# Editing a minibinder against an actinomycete diphosphokinase

How can a small helical protein cover exposed hydrophobic side chains when they lie among charges of both signs? That was the problem posed by this site on 2-amino-4-hydroxy-6-hydroxymethyldihydropteridine diphosphokinase, a folate biosynthesis enzyme, here from Actinomycetes. All structures and binding outcomes below were computed, not measured in a laboratory.

Target sequence, possibly a single domain: MKAVISLGSNLENRKLNLEIAITNIEQILNNLVVSPFIQTKPVGGPPQGDFLNAVVIGECDLAAELLLTKLLEIEDQMGRVRQIKWGPRIIDLDLIVYGDQIIDSEFLKLPHPLAQSRSFVLSPWLEIDPDGEIPGVGAIKTLLASIQSSS

Starting binder, 94 residues: SARARARRAVRRARKEGERAMRLLQEAGDRERLQRLDQLQDHPYKFRQRVGARLLRLRGTPGYEEAKERLYGRLARFARRSYRDFAQILREALQ

In silico complex, binder last:
Amino acid sequence: MKAVISLGSNLENRKLNLEIAITNIEQILNNLVVSPFIQTKPVGGPPQGDFLNAVVIGECDLAAELLLTKLLEIEDQMGRVRQIKWGPRIIDLDLIVYGDQIIDSEFLKLPHPLAQSRSFVLSPWLEIDPDGEIPGVGAIKTLLASIQSSS
Amino acid sequence: SARARARRAVRRARKEGERAMRLLQEAGDRERLQRLDQLQDHPYKFRQRVGARLLRLRGTPGYEEAKERLYGRLARFARRSYRDFAQILREALQ
């Protein structure tokens, strides 16, 4: 099945963080395609560094919950700032879609419920998958256009 | 039960987050919308981590005790998220 994964980092060496995460994801997914890295600015709130974001697309046959567990393990292995329990991680990995699956279990919701409104997910995804769709929601080209017109 | 309490708290947090999103979108409050989006990530990820932990512990001795504790933590986290969402709305009304 085709997996779409979003990556983000706004701490330490962001580019290196994305590259390390991608190397780890390559051990799980076959035929990985990597989007351009984009920089996104936080809007409002306290001062913080810009995010570096990317999307990767690849294939695997793992059950959705097991794939998610492996992504969370990558986050844990790459660590947290100053070992703060539940503190910010140097990498965020999110499973966005996995094939045509629509899951609403106690612990996992697919497609990712916030992805359809996030230009930092949709924009890099569109760059490597012009025909991409969020199951049960719509084409990412249409979703991104809607976000950009209302901002 | 801890599971029942966690399920109720998660449902409430989800509904309050969705309501807050709609109200802030209608008001055009971009700054608070982005802050709310970031805060909604926290309970979503925490939920996933509880699930991953339970998956690893399934079939082991102590699973039922661990499940009780993890659902208790999830409920407390979801209630904190609900309060954070409510606070963002209160600030927007000033």
């Amino acid at each position: 099945m085709k997996a779409v994964i979003s990556l983000g980092s706004n701490l330490e060496n962001r580019k290196l963080n994305l590259e390390i995460a991608i190397t780890n994801i390559e051990q799980i997914l076959n035929n990985l395609v990597v989007s351009p890295f984009i920089q996104t600015k936080p809007v409002g709130g306290p001062p913080q560094g810009d995010f570096l974001n990317a999307v990767v697309i690849g294939e695997c046959d793992l059950a959705a919950e097991l794939l998610l567990t492996k992504l969370l393990e990558i986050e844990d292995q790459m660590g947290r700032v100053r070992q703060i329990k539940w503190g910010p991680r140097i990498i965020d990995l999110d499973l966005i879609v996995y094939g045509d699956q629509i899951i609403d279990s106690e612990f996992l919701k697919l497609p990712h419920p916030l992805a359809q409104s996030r230009s930092f997910v949709l924009s890099p995804w569109l760059e490597i998958d012009p025909d991409g769709e969020i199951p049960g929601v719509g084409a990412i080209k249409t979703l991104l256009a809607s976000i950009q017109s209302s901002s | 039960s801890a599971r029942a309490r966690a399920r109720r708290a998660v449902r409430r947090a989800r509904k309050e987050g969705e309501r807050a999103m709609r109200l802030l979108q209608e008001a055009g409050d971009r700054e608070r919308l982005q802050r709310l989006d970031q805060l909604q990530d926290h309970p979503y990820k925490f939920r996933q981590r509880v699930g991953a932990r339970l998956l690893r512990l399934r079939g082991t001795p102590g699973y039922e005790e661990a499940k009780e504790r993890l659902y208790g933590r999830l409920a407390r986290f979801a209630r904190r998220s609900y309060r954070d969402f409510a606070q963002i709305l209160r600030e927007a009304l000033q």

The binder's helix 2 supplied most of the starting interface, while helices 1 and 3 met the target around Glu106. Each trial edited the best design so far, called the incumbent.

1. The R3N variant was predicted to bind more weakly than the starting design, which remained the incumbent. Binder Arg3, in helix 1, had formed a salt bridge with target Glu106, whereas the neutral asparagine offered a hydrogen bond and packing. Binder Arg14 also lost its bridge to target Asp104, although binder Arg47 gained one there. Weaker charge pairing along helix 1 may explain the decline.

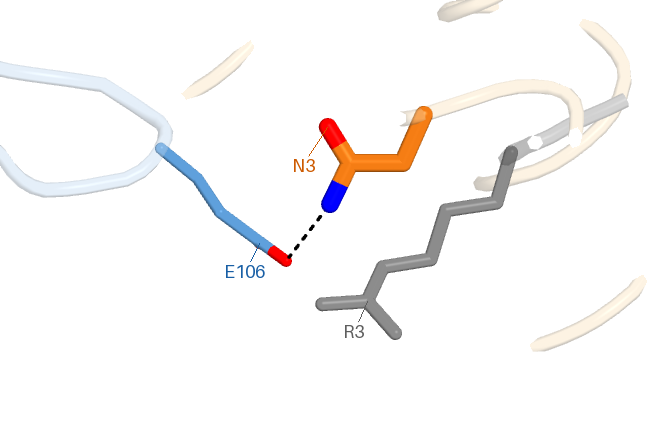
R3N beside target Glu106, with the old side chain gray, the new one orange and target residues blue. The close-ups each come from a single predicted structure, whose polar contacts are dashed; the discussion ignores those that don't recur across predictions.

2. Taken alone, Q40H loosened predicted binding and was dropped. At this position in binder helix 2, glutamine and histidine both rested against target Leu114, so the contacts did not explain the loss. A rigid ring may have fitted less comfortably than a flexible chain.

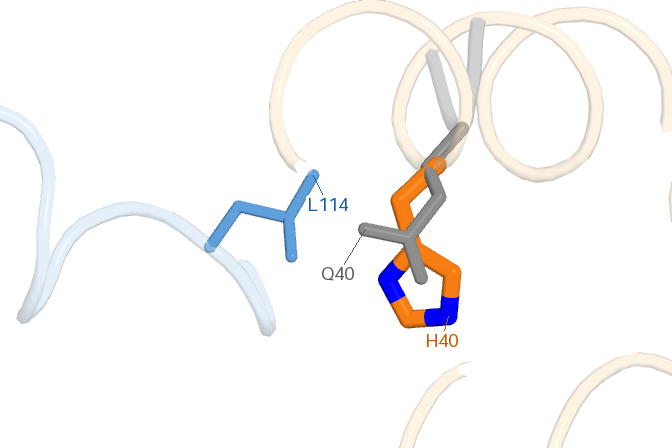
Q40H beside target Leu114.

3. The Y44H+R47S form performed better in the model and became the incumbent. In binder helix 2, Tyr44 had hydrogen-bonded to the backbone of target Lys109; histidine bonded to target His112 instead, still lying against that residue and Pro113. Binder Arg47 had bonded to the target backbone at Ser105 and Glu106, whereas serine bonded to the backbone of Phe107 and nestled against that residue. Binder Val10 and Arg14 gained contacts too. Smaller side chains perhaps allowed a closer fit, but neither edit could be credited separately.

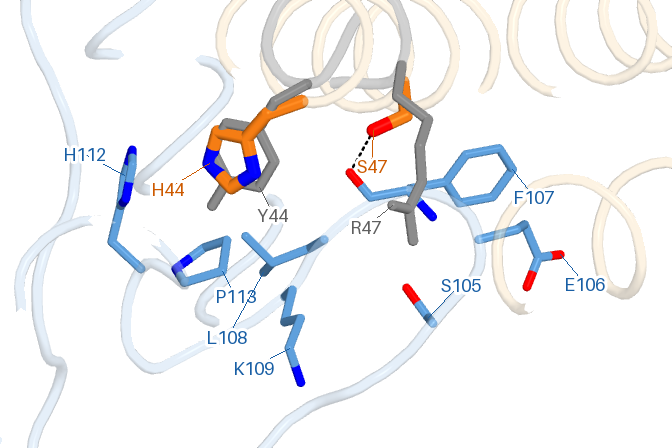
Y44H+R47S with target Ser105 through Lys109, His112 and Pro113.

4. Per the model, R14L+V50W lowered affinity sharply, and the incumbent stayed. Binder Arg14, in helix 1, had paired with target Asp104, bonded to the Ser105 backbone and leaned on Lys109. Binder Val50, in helix 2, had touched target Phe107. The variant could not be placed reliably, so its contacts were unknown. Leucine's lack of polar groups or tryptophan's bulk could have been responsible.

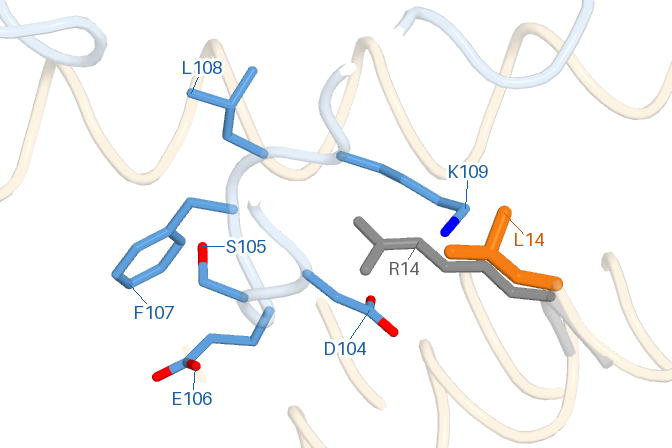
R14L laid onto the earlier design's pose, with target Asp104 through Lys109.

5. Next to the incumbent, D41N+R49Q was predicted to bind far worse and was discarded. In binder helix 2, Asp41 had formed a salt bridge with target Arg118, and binder Arg49 had paired with target Glu75 and Asp76 while covering Leu72. The neutral amides merely grazed the target, and some helix 1 contacts disappeared. Lost charge pairing was the likely cause, though each edit's share was unresolved.

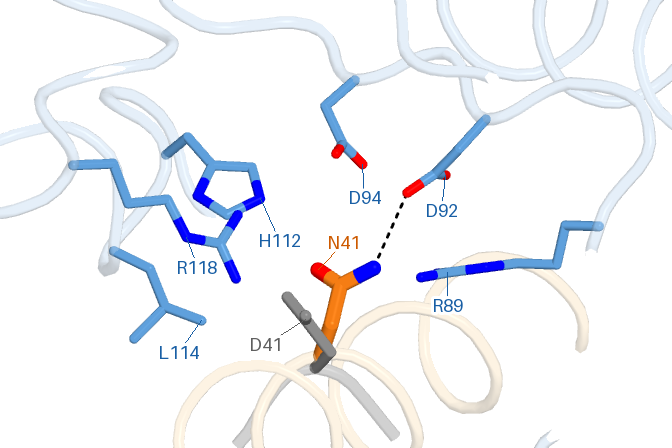
D41N among target Arg89, Asp92, Asp94, His112, Leu114 and Arg118.

6. Edited by Q40N, the binder was expected to bind much less strongly, so glutamine stayed. Asparagine still met target Leu114, but binder Val10 lost touch with target Glu106, and binder Arg14 with target Ser105 and Lys109. Reaching the leucine with a chain one methylene shorter may have shifted the binder at the expense of helix 1.

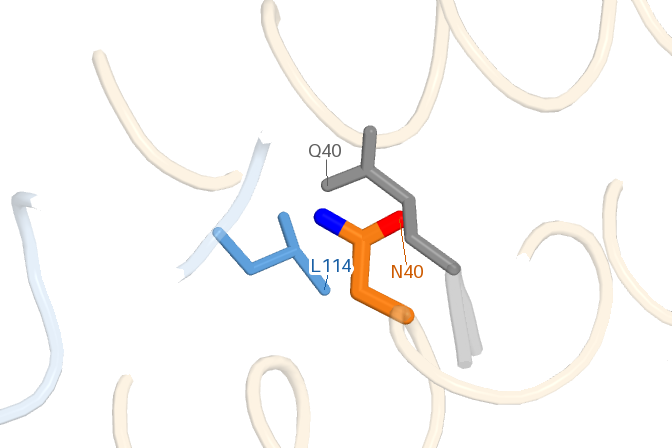
Q40N beside target Leu114.

7. For Q25N+Y71R, computed binding was far weaker than the incumbent's, and neither edit was kept. Binder Gln25, in helix 1, had made no stable target contact. Binder Tyr71, in helix 3, had hydrogen-bonded to target Glu106 and lain against it and Phe107. No dependable arrangement emerged for the variant. A charged group may have suited the phenylalanine poorly, although asparagine could also have weakened helix 1.

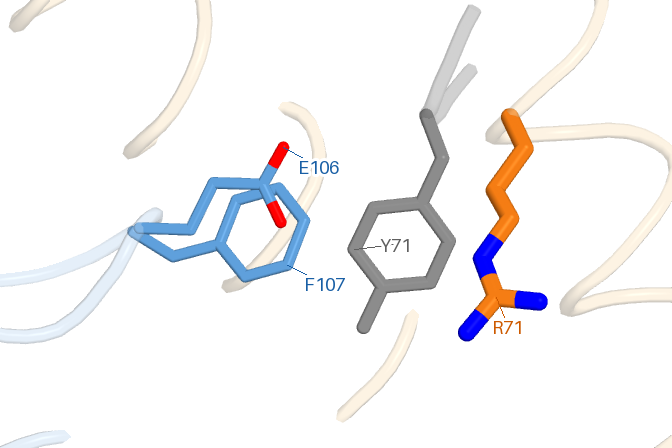
Y71R with target Glu106 and Phe107.

8. On its own, Q40M tightened predicted binding and was carried forward. Methionine lay against target Leu114, as glutamine had. Elsewhere, binder Glu18 gained a salt bridge with target Lys109, and binder His42 left target Trp86. Read alongside histidine and asparagine, the result suggested that the leucine preferred a long, flexible neighbor, ideally a nonpolar one.

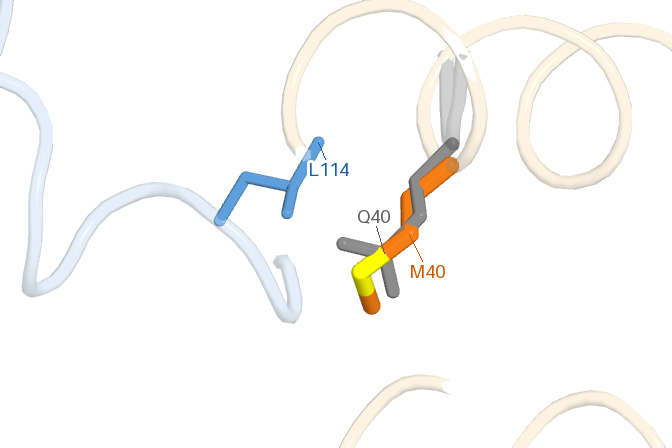
Q40M beside target Leu114.

9. Against the target, the R14W form was modelled on a par with the incumbent, which was retained. The binder gave up arginine's polar links to target Asp104 and Ser105, while tryptophan spread across target Lys109 and Pro113. Binder Glu18 lost its salt bridge, and binder Ser47 moved its hydrogen bond to the backbone of target Glu106. Broader packing may have offset the polar losses.

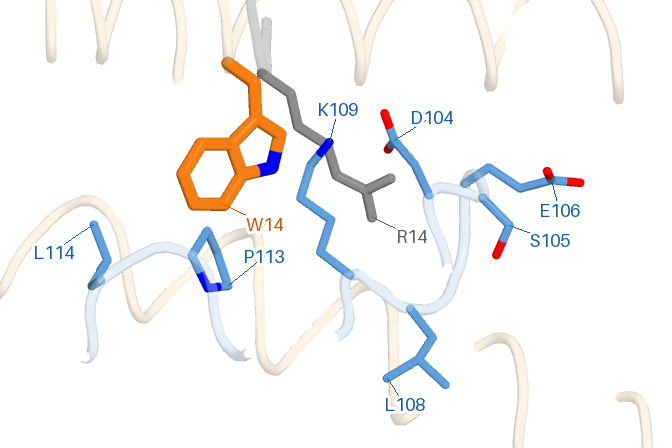
R14W with target Asp104, Ser105, Lys109, Pro113 and their neighbors.

10. According to the model, Q48F+R49A greatly reduced affinity, and it was rejected. In binder helix 2, Gln48 had touched target Leu68 and shared a backbone hydrogen bond with Phe107. Binder Arg49 had engaged target Leu72, Glu75 and Asp76. The variant found no trustworthy placement. As in trial 5, removing Arg49 accompanied a large loss, but the bulky phenylalanine might equally have interfered.

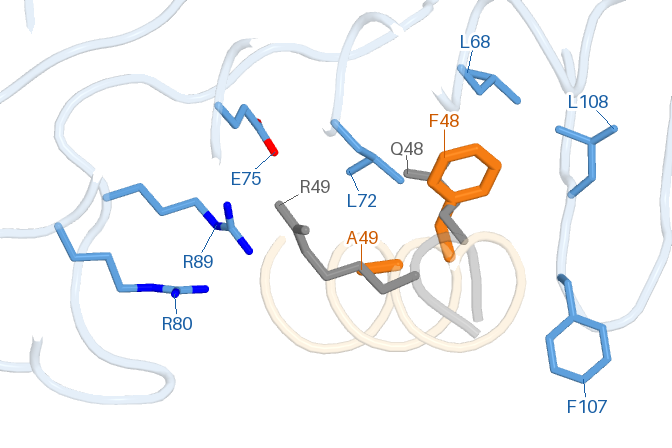
Q48F+R49A among target Leu68, Leu72, Glu75, Arg80, Arg89, Phe107 and Leu108.

11. Compared with the incumbent, R3K+E18L was predicted to bind about equally well and was not adopted. Binder helix 1 lost the salt bridges from Arg3 to target Glu106 and from Glu18 to target Lys109. The lysine only brushed target Glu106, and the leucine target Pro113. Those bridges were perhaps worth little, or were offset as binder Arg11 bonded to the backbone of target Asp104 and binder His42 returned to target Trp86.

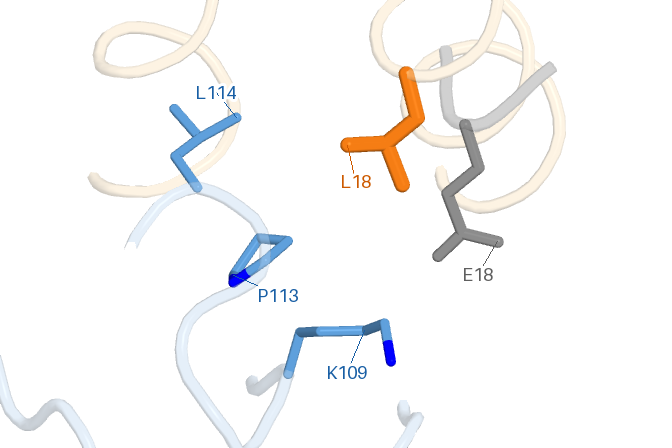
E18L with target Lys109, Pro113 and Leu114.

12. With Y71L+F77V, the binder was expected to bind more strongly, and this variant became the incumbent. In binder helix 3, Leu71 gave up tyrosine's contacts with target Glu106 but stayed against Phe107, while binder position 77 had no lasting target contact before or after. Binder Arg3 added packing against target Glu106, and binder Arg11 bonded to the backbone of target Asp104. Nonpolar contact seemed sufficient at position 71, though the gain could have come from either edit.

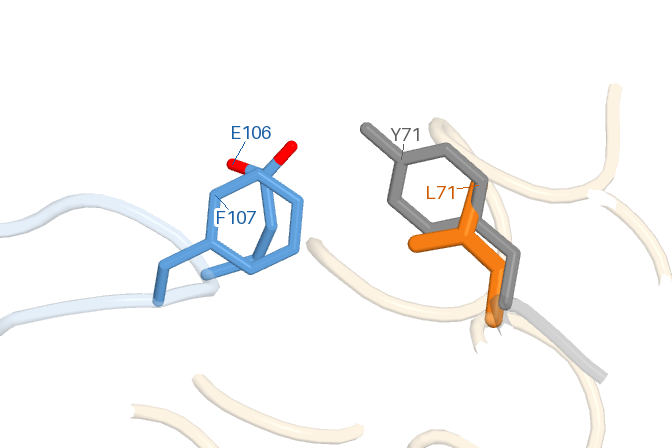
Y71L with target Glu106 and Phe107.

13. The L39D variant's computed binding roughly matched that of the incumbent, which stayed. At this position in binder helix 2, leucine and aspartate both just skimmed target Trp86, which may be why so large a chemical change mattered little. New contacts from binder Gln38 to target Gly44 and Gly45 brought no evident benefit.

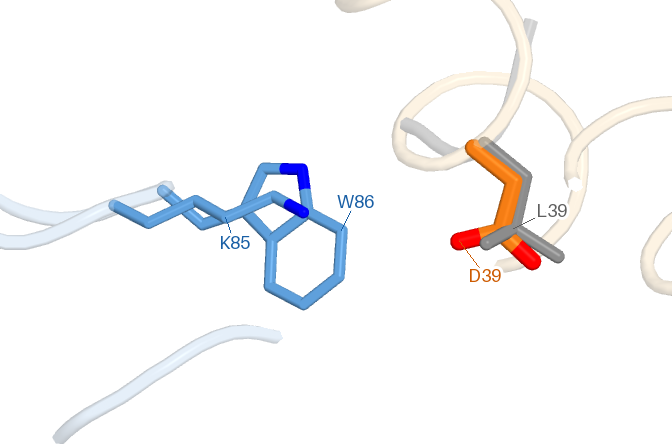
L39D near target Lys85 and Trp86.

14. By itself, Y82R made predicted binding far weaker and was set aside. Binder Tyr82, in helix 3, had no persistent target contact, and the variant's placement was uncertain, so contacts offered no explanation. The aromatic ring may have supported the binder's own fold.

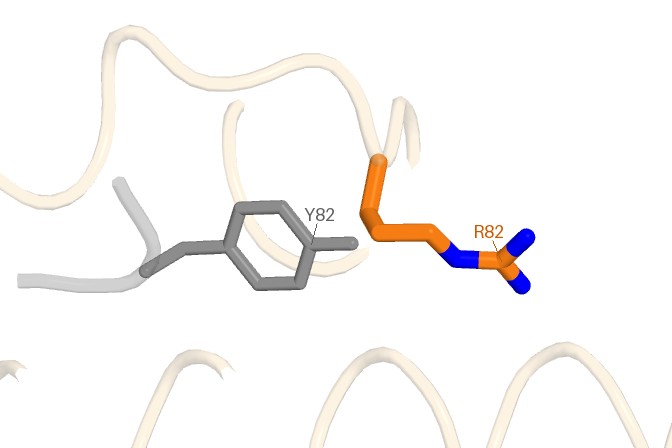
Y82R laid onto the earlier design's pose, with no target residue close enough to draw.

15. The V10W+L54F form performed worse in the model, leaving the incumbent in place. Binder position 10, in helix 1, still met target Glu106, and binder position 54, in helix 2, still met target Phe107. However, binder Arg7 and His44 lost packing against target Glu106 and Lys109, respectively, and binder Arg11 lost its hydrogen bond. One or both larger rings may have pushed neighboring residues away from the target.

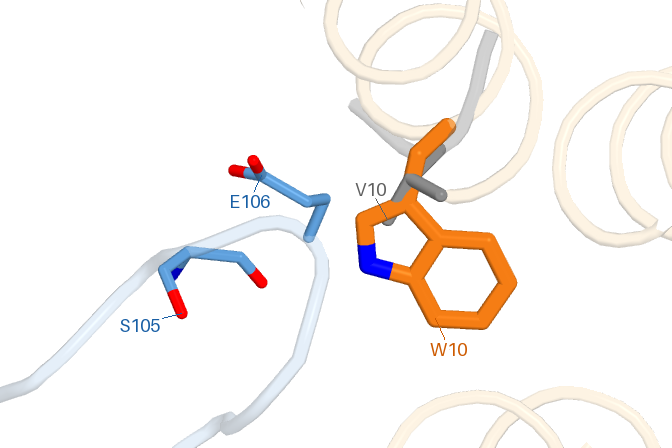
V10W with target Ser105 and Glu106.

The best design overall came from trial 12 and carried Q40M+Y44H+R47S+Y71L+F77V. It was predicted to bind far better than the start, with a confidently modelled interface.

Final sequence: SARARARRAVRRARKEGERAMRLLQEAGDRERLQRLDQLMDHPHKFSQRVGARLLRLRGTPGYEEAKERLLGRLARVARRSYRDFAQILREALQ

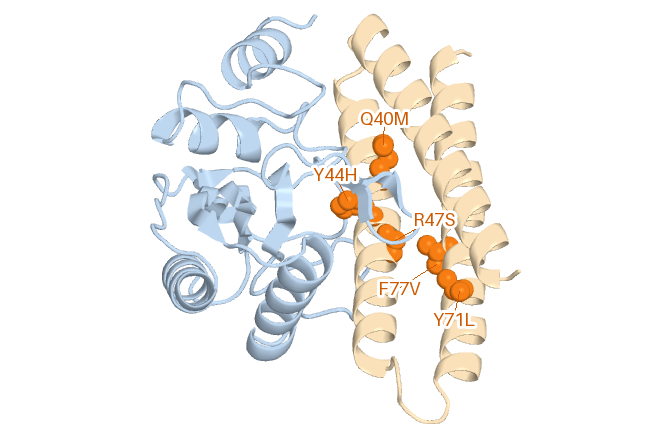
The whole final complex, with the target pale blue, the binder pale orange and side chains that differ from the start as orange spheres.

For this target, the predictions favored an interface carried by binder helix 2. That meant a flexible, nonpolar side chain at position 40 against target Leu114 and, tested only together, histidine at 44 beside target His112 and Pro113 with serine at 47 on the backbone of target Phe107. They also favored retaining binder Asp41 opposite target Arg118 and binder Arg49 opposite target Glu75, although neither was edited alone. Binder Val50, Leu54 and Leu71 gave target Phe107 modestly sized aliphatic partners, while helix 1 arginines paired with target Asp104 and Glu106, with some room for substitution at binder positions 3 and 14.

The predictions argued against asparagine at binder position 3, asparagine or histidine at 40, and arginine at 82, even though that position lay outside the interface. Less certainly, since the edits came in pairs, they disfavored neutralizing 41 and 49, placing arginine at 71, and adding aromatic bulk at 10, 48, 50 or 54.